# Minibinder design against a colicin D immunity protein domain

## The target and its site

The target is a colicin D immunity protein domain-containing protein from Acetobacteraceae, and the sequence used may be just one domain of it. The site is largely helical, with neighbouring loops, and mixes aromatic, aliphatic and charged side chains.

Target sequence: MSEDPLALSPFVTLIRDFLAGRIDADAFERGYLRASREDGQHRPRAVFLVLDTLFADVDAYCPDPALRGPDDLDAAALREAAARAAARLEALGLYQ

The starting binder is a helical miniprotein of 70 residues: MSERVEELYNELMYIADNEPGDAAPKAERWYRNFAAEDGVSDEELAFAEEIFERALPIIRRRERRRRAAQ

This is the structural model for those sequences.
Amino acid sequence: MSEDPLALSPFVTLIRDFLAGRIDADAFERGYLRASREDGQHRPRAVFLVLDTLFADVDAYCPDPALRGPDDLDAAALREAAARAAARLEALGLYQ
Amino acid sequence: MSERVEELYNELMYIADNEPGDAAPKAERWYRNFAAEDGVSDEELAFAEEIFERALPIIRRRERRRRAAQ
Repeated sequence: MSEDPLALSPFVTLIRDFLAGRIDADAFERGYLRASREDGQHRPRAVFLVLDTLFADVDAYCPDPALRGPDDLDAAALREAAARAAARLEALGLYQ
Repeated sequence: MSERVEELYNELMYIADNEPGDAAPKAERWYRNFAAEDGVSDEELAFAEEIFERALPIIRRRERRRRAAQ
């Protein structure tokens, strides 16, 4: 099955656009949080945990260095988190 | 993910987004109530534990950021 059986297009598109440099970290954050809020899809545990792990990293993203704590992420660290999510989805056969 | 686990997740995220104070104790109470419900399978409980463990840092981080922004 190579279609979008789990309705992952919103998340995959955001990850792909961010990693390609088509959107910046702020836009990725807004889009990812919006997609998560609007998402009503039931997914297998392994897939859900990939998306939830990235959600937690998006939440830790803090664009203002004055407000960023030691465990918060800058844009570069968020990009690394998105790349890890993409790799995990690829291993599951769900990322191009 | 079962309907019960999804409901817990959604409530924890609602608390993270909307609870002005005492968000962490409220989230813990929701998780504890979930774990005590009749009919919760071992698999659901394990998944809920992972969800709660990920949600709690989000809740605490958002409270920390609110304080820093004041």

All structures and binding outcomes here are computed predictions, and none is measured in an assay. Every replacement is in the binder, and each mutant is built on the running best and compared with it.

## The binder's first and third helices

Glu50Ser/Arg62Leu is predicted to destabilize the complex with the target. Both replacements remove a charge from helix 3. Neither the starting design nor this mutant has a reliable placement on the target, so no particular contact explains the decline.

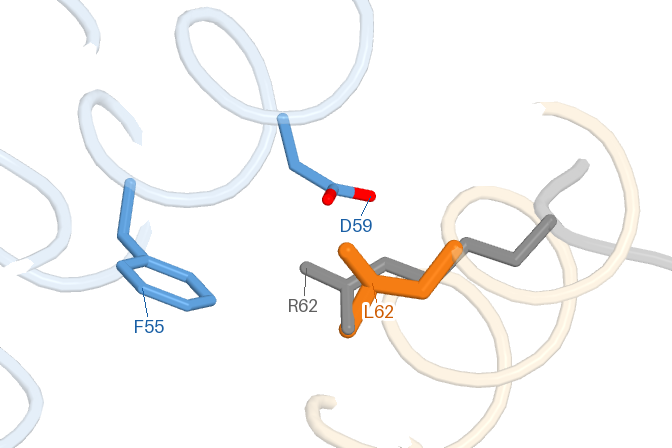
Arg62Leu near target Phe55 and Asp59, with the old side chain in gray, the new one in orange and target residues in blue. The close-ups each come from a single predicted structure, whose polar contacts are dashed; some don't hold up in repeat predictions, and the text doesn't count them.

With Glu6Met, binding is expected to stay about level with the running best. A flexible hydrophobic side chain takes the place of an acid on helix 1, and the binder's position remains uncertain.

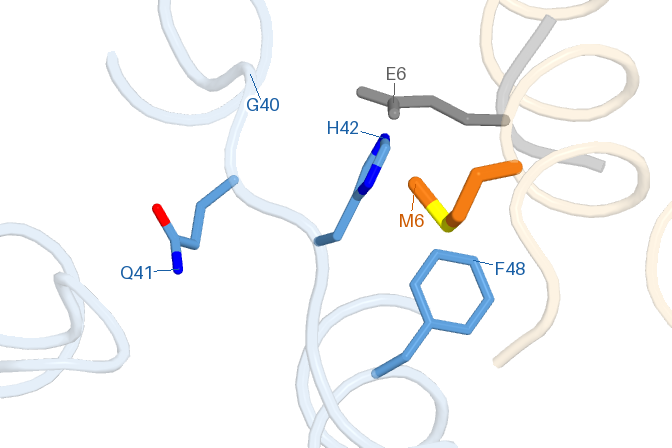
Glu6Met beside target Gly40, Gln41, His42 and Phe48.

Grafting Arg61Asn onto the running best loosens its predicted grip. This helix 3 position loses both length and positive charge, but there is no dependable pose in which to trace the effect.

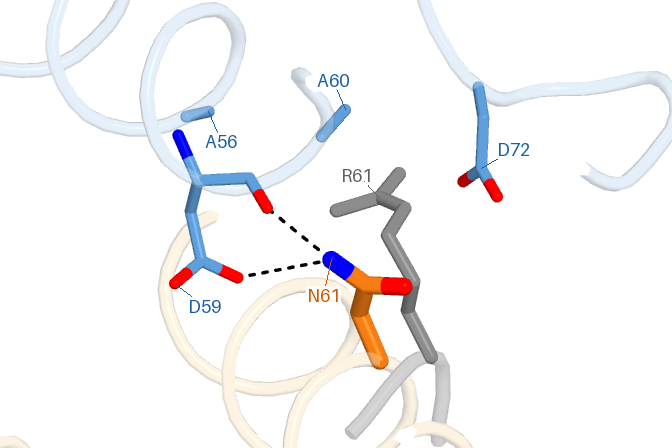
Arg61Asn with target Ala56, Asp59, Ala60 and Asp72.

For Arg61Pro, modelled binding goes down. Proline removes the charge and also tends to disrupt a helix. The docking is again unresolved.

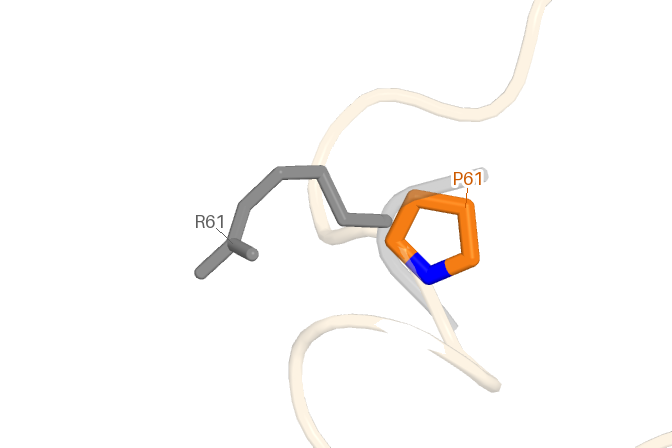
Arg61Pro, with the old binder laid onto the new pose and no target residue close enough to draw.

Arg61His destabilizes the computed complex, which still has no settled arrangement. Histidine is shorter than arginine and mostly neutral. Since asparagine, proline and histidine all fare worse, a reasonable inference is that position 61 benefits from arginine's reach or charge.

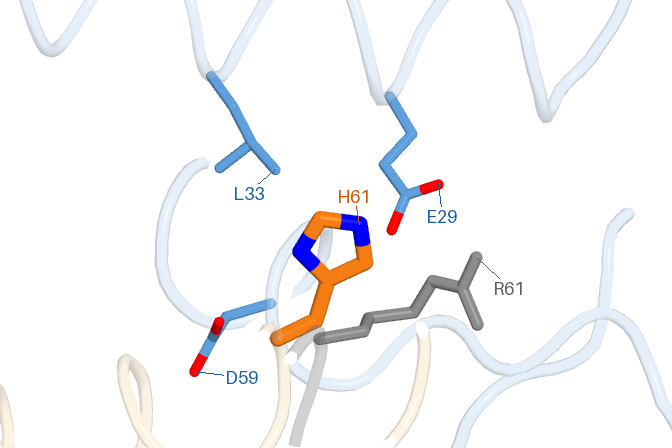
Arg61His, with the old binder laid onto the new pose, and target Glu29, Leu33 and Asp59.

Once Glu50Asp is introduced, expected binding stays roughly where it is. The acid on helix 3 becomes one methylene shorter, but with the binder's placement in doubt, this says little about the length an interface would need.

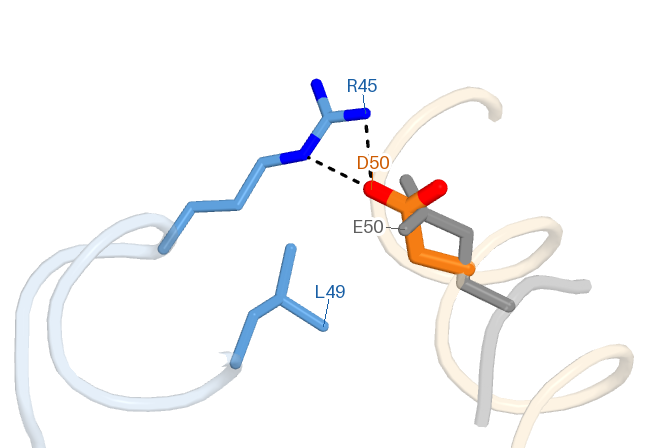
Glu50Asp next to target Arg45 and Leu49.

Adding Glu6Leu/Arg65Ala loosens the modelled grip on the target. Helix 1 loses an acid and helix 3 a base. No trustworthy contacts emerge, and the two effects cannot be separated.

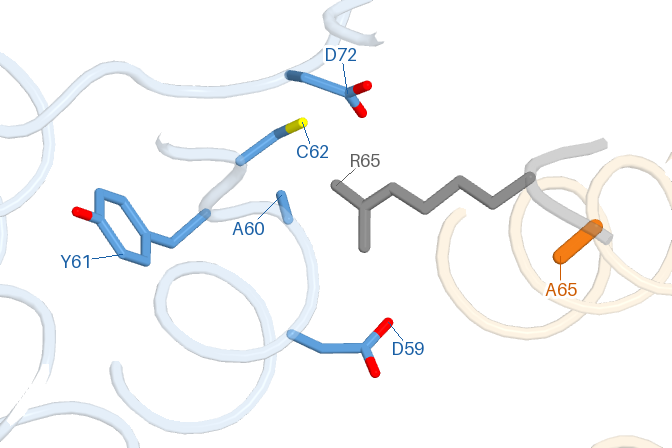
Arg65Ala with target Asp59, Ala60, Tyr61, Cys62 and Asp72.

With Tyr9Phe/Ala68Leu, predicted binding essentially stays put. Contacts can now be read: Phe9 on helix 1 rests against target Phe48, while Leu68 on helix 3 finds no consistent partner. The aromatic pairing brings no net gain, so the starting design remains the running best.

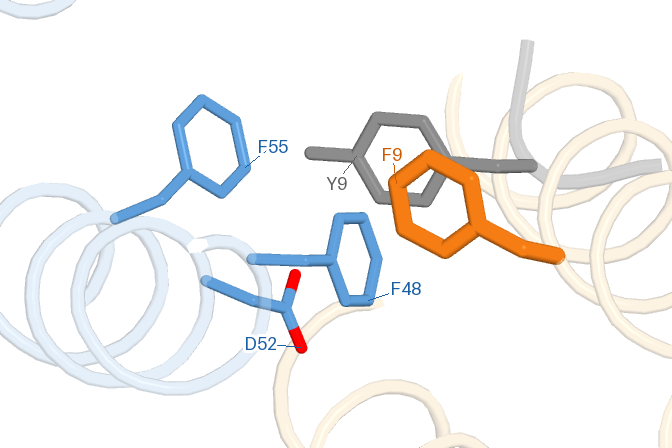
Tyr9Phe near target Phe48, Asp52 and Phe55.

## Around target His42, Arg45 and Phe48

Glu6Tyr/Ala46Ser is predicted to stabilize the complex and becomes the running best. Where the starting design has no defined docking, Tyr6 now lies against target His42 and Phe48 and hydrogen-bonds to the backbone of target Arg43. Ser46, on helix 3, hydrogen-bonds to target Arg45. Directional bonds like these could help fix the binder's orientation, though this mutant cannot divide the credit between the replacements.

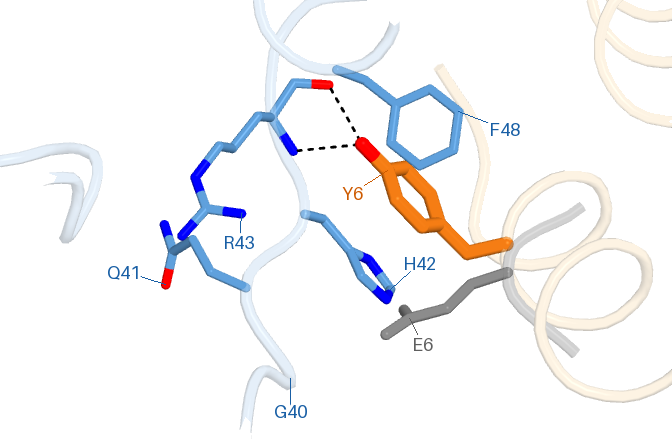
Glu6Tyr among target Gly40, Gln41, His42, Arg43 and Phe48.

With Phe47Ala, binding is expected to increase, and the replacement is carried forward. Phe47 on helix 3 contacts target Arg45, Phe48 and Leu49, whereas alanine keeps only Arg45. Elsewhere, binder Met1 gains a backbone-to-backbone hydrogen bond with target Arg43 and settles against target Phe48, and binder Arg54 reaches target Ala56. The bulky ring may have been preventing a better overall fit.

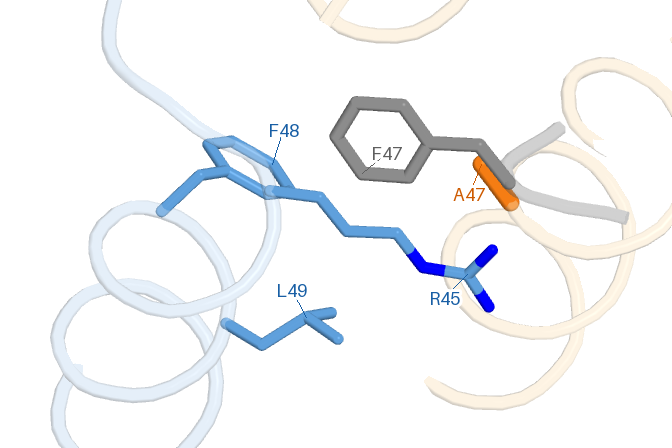
Phe47Ala facing target Arg45, Phe48 and Leu49.

Grafting Tyr6Phe onto the running best greatly loosens its predicted grip. Tyr6 has its ring against target His42 and Phe48 and a hydrogen bond to the target's Arg43 backbone; with phenylalanine, the binder can no longer be placed reliably. Only the hydroxyl is removed, which suggests that its bond anchors the interface.

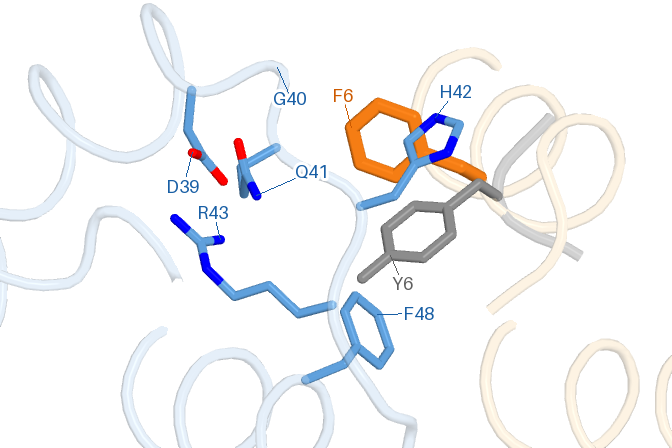
Tyr6Phe with target Asp39, Gly40, Gln41, His42, Arg43 and Phe48.

Under Tyr9Phe, now on its own, modelled binding goes down. Either ring sits against target Phe48, so the contacts do not explain the loss. The same replacement alongside Ala68Leu makes little difference in the starting design, so any preference for tyrosine may depend on the background.

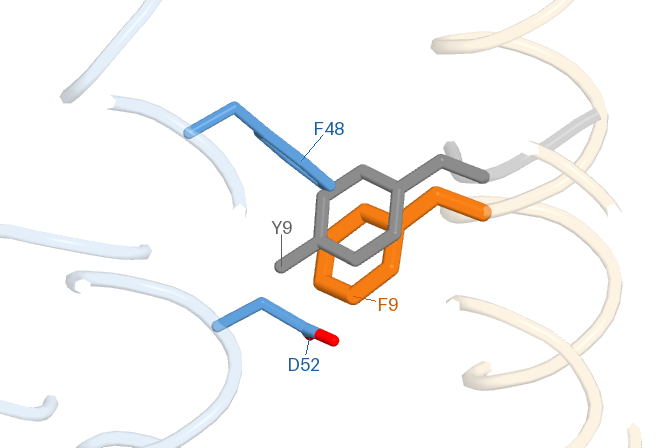
Tyr9Phe beside target Phe48 and Asp52.

Glu3Gln/Glu50Asp destabilizes the computed complex. Position 3 on helix 1 only grazes target His42, before and after. Asp50 keeps the salt bridge that Glu50 makes with target Arg45 but loses the contact with target Leu49. Glutamate's extra length may matter now that the binder is docked, although the lost charge at position 3 could also contribute.

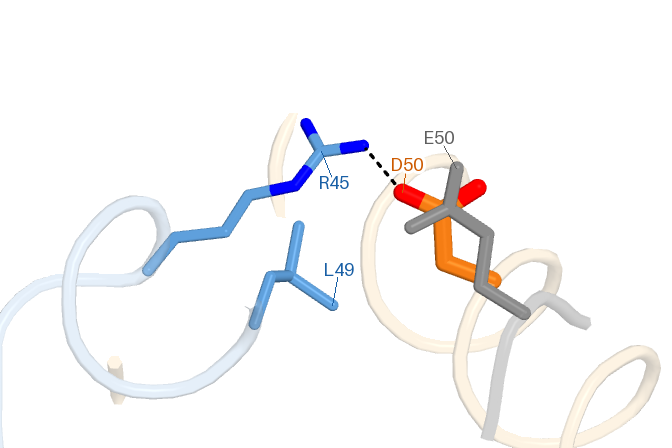
Glu50Asp opposite target Arg45 and Leu49.

## Between target Asp59 and the His42 loop

With Ile58Pro, binding is expected to fall below the running best. Ile58 on helix 3 covers target Phe55, Ala56 and Asp59, while proline just brushes Asp59. Binder Arg54 also stops packing against target Asp52 and Ala56, and a new hydrogen bond from binder Tyr9 to target Asp52 does not compensate. Lost hydrophobic surface and a distorted helix are both plausible causes.

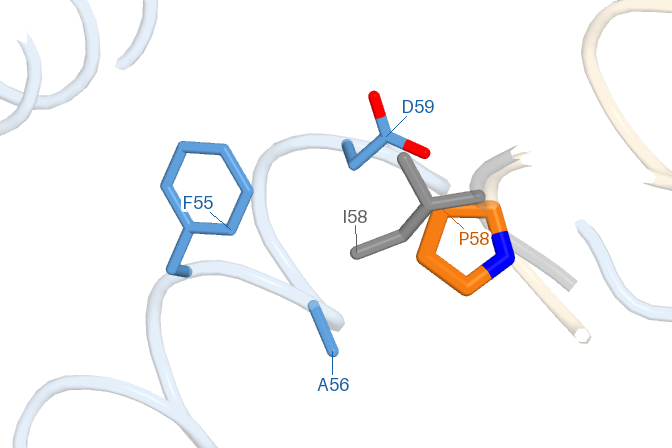
Ile58Pro across from target Phe55, Ala56 and Asp59.

Grafting Arg54Leu onto the running best improves its predicted grip, and the leucine is retained. Arg54 on helix 3 forms a salt bridge with target Asp52, hydrogen-bonds to target Thr53 and leans on target Asp52 and Ala56. Leucine simply nestles against Asp52 and Thr53. The polar bonds may not repay the cost of desolvating and immobilizing an arginine, a cost that leucine largely avoids.

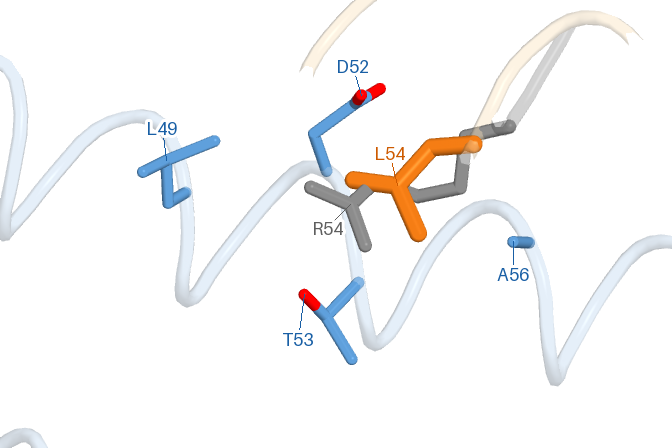
Arg54Leu with target Leu49, Asp52, Thr53 and Ala56.

When Tyr6Phe is tried in this Leu54 background, modelled binding drops sharply. The ring still meets target His42 and Phe48, but the hydrogen bond to the target's Arg43 backbone is gone. Farther along, binder Ile58 loses target Asp59, and binder Arg61 trades its salt bridge with target Asp72 for a hydrogen bond to the target's Ala56 backbone. Binder Tyr9 picks up target Asp52. These shifts support the inference that the hydroxyl holds the whole binder in register.

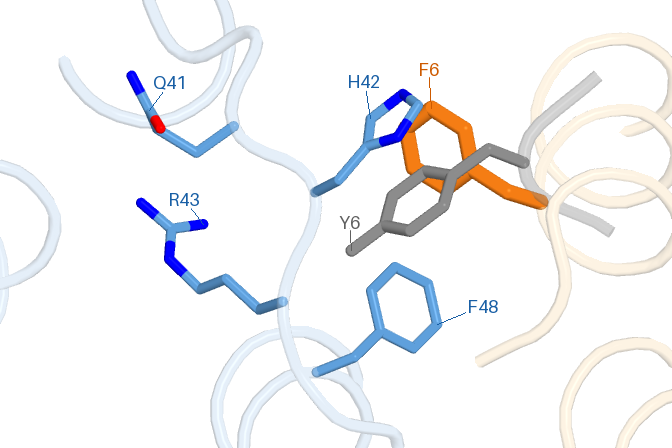
Tyr6Phe alongside target Gln41, His42, Arg43 and Phe48.

Ile58Val is predicted to stabilize the complex and becomes the running best. Valine keeps isoleucine's contacts with target Phe55, Ala56 and Asp59, while binder Arg65 loses a salt bridge with target Asp72. The contacts do not account for the gain. Perhaps the smaller side chain fits more easily while, unlike proline, leaving the helix intact.

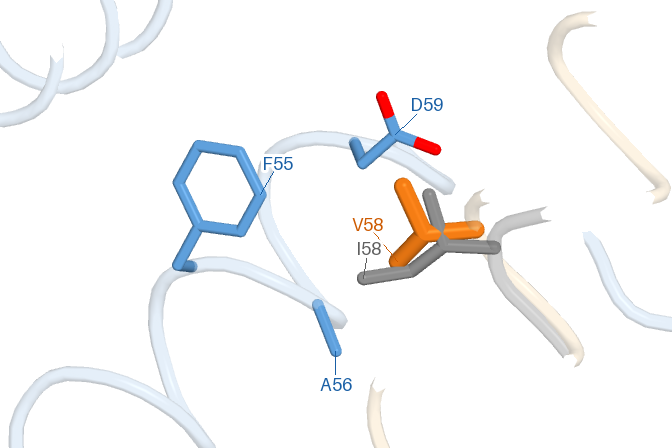
Ile58Val against target Phe55, Ala56 and Asp59.

## The whole interface

The best design overall carries Glu6Tyr/Ala46Ser/Phe47Ala/Arg54Leu/Ile58Val. It is predicted to bind far better than the starting design, with a well-defined modelled interface.

Its sequence: MSERVYELYNELMYIADNEPGDAAPKAERWYRNFAAEDGVSDEELSAAEEIFELALPVIRRRERRRRAAQ

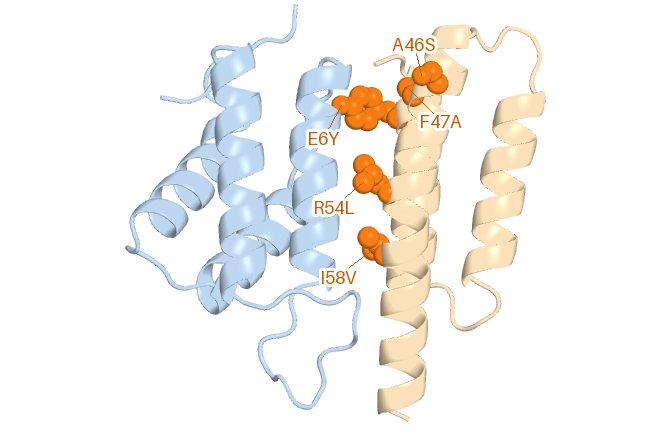
The whole final complex, with the target in pale blue, the binder in pale orange and side chains that differ from the start as orange spheres.

## What this target wants from a binder

The predictions favor tyrosine at binder position 6 above all, with its ring against target His42 and Phe48 and its hydroxyl bonded to the target's Arg43 backbone. Binder Met1, Tyr9 and Ile51 add further packing around target Phe48. Met1 also pairs with the target's Arg43 backbone, and binder Glu3 hydrogen-bonds to target His42.

Around target Arg45, the favored arrangement is a small residue at binder position 47, a hydrogen-bonding serine at 46, and a glutamate at 50 that forms a salt bridge while reaching target Leu49. The evidence for Ser46 and Glu50 is less direct, since it rests on paired replacements.

Along the target helix, the predictions prefer modest aliphatic side chains: binder Leu54 over target Asp52 and Thr53, and binder Val58 over target Phe55, Ala56 and Asp59. Positive charge sits farther on. Binder Arg61 forms salt bridges with target Asp59 and Asp72, binder Arg62 pairs with target Asp59, and binder Arg65 hydrogen-bonds to that residue's backbone.

The predictions argue against removing the hydroxyl from binder Tyr6 or, less strongly, Tyr9. They also disfavor a bulky ring at position 47, proline at 58, and asparagine, proline or histidine at 61, although the position 61 results come from designs whose docking is uncertain. At position 54 they favor a compact hydrophobic fit over arginine, even with a target acid available to pair with it.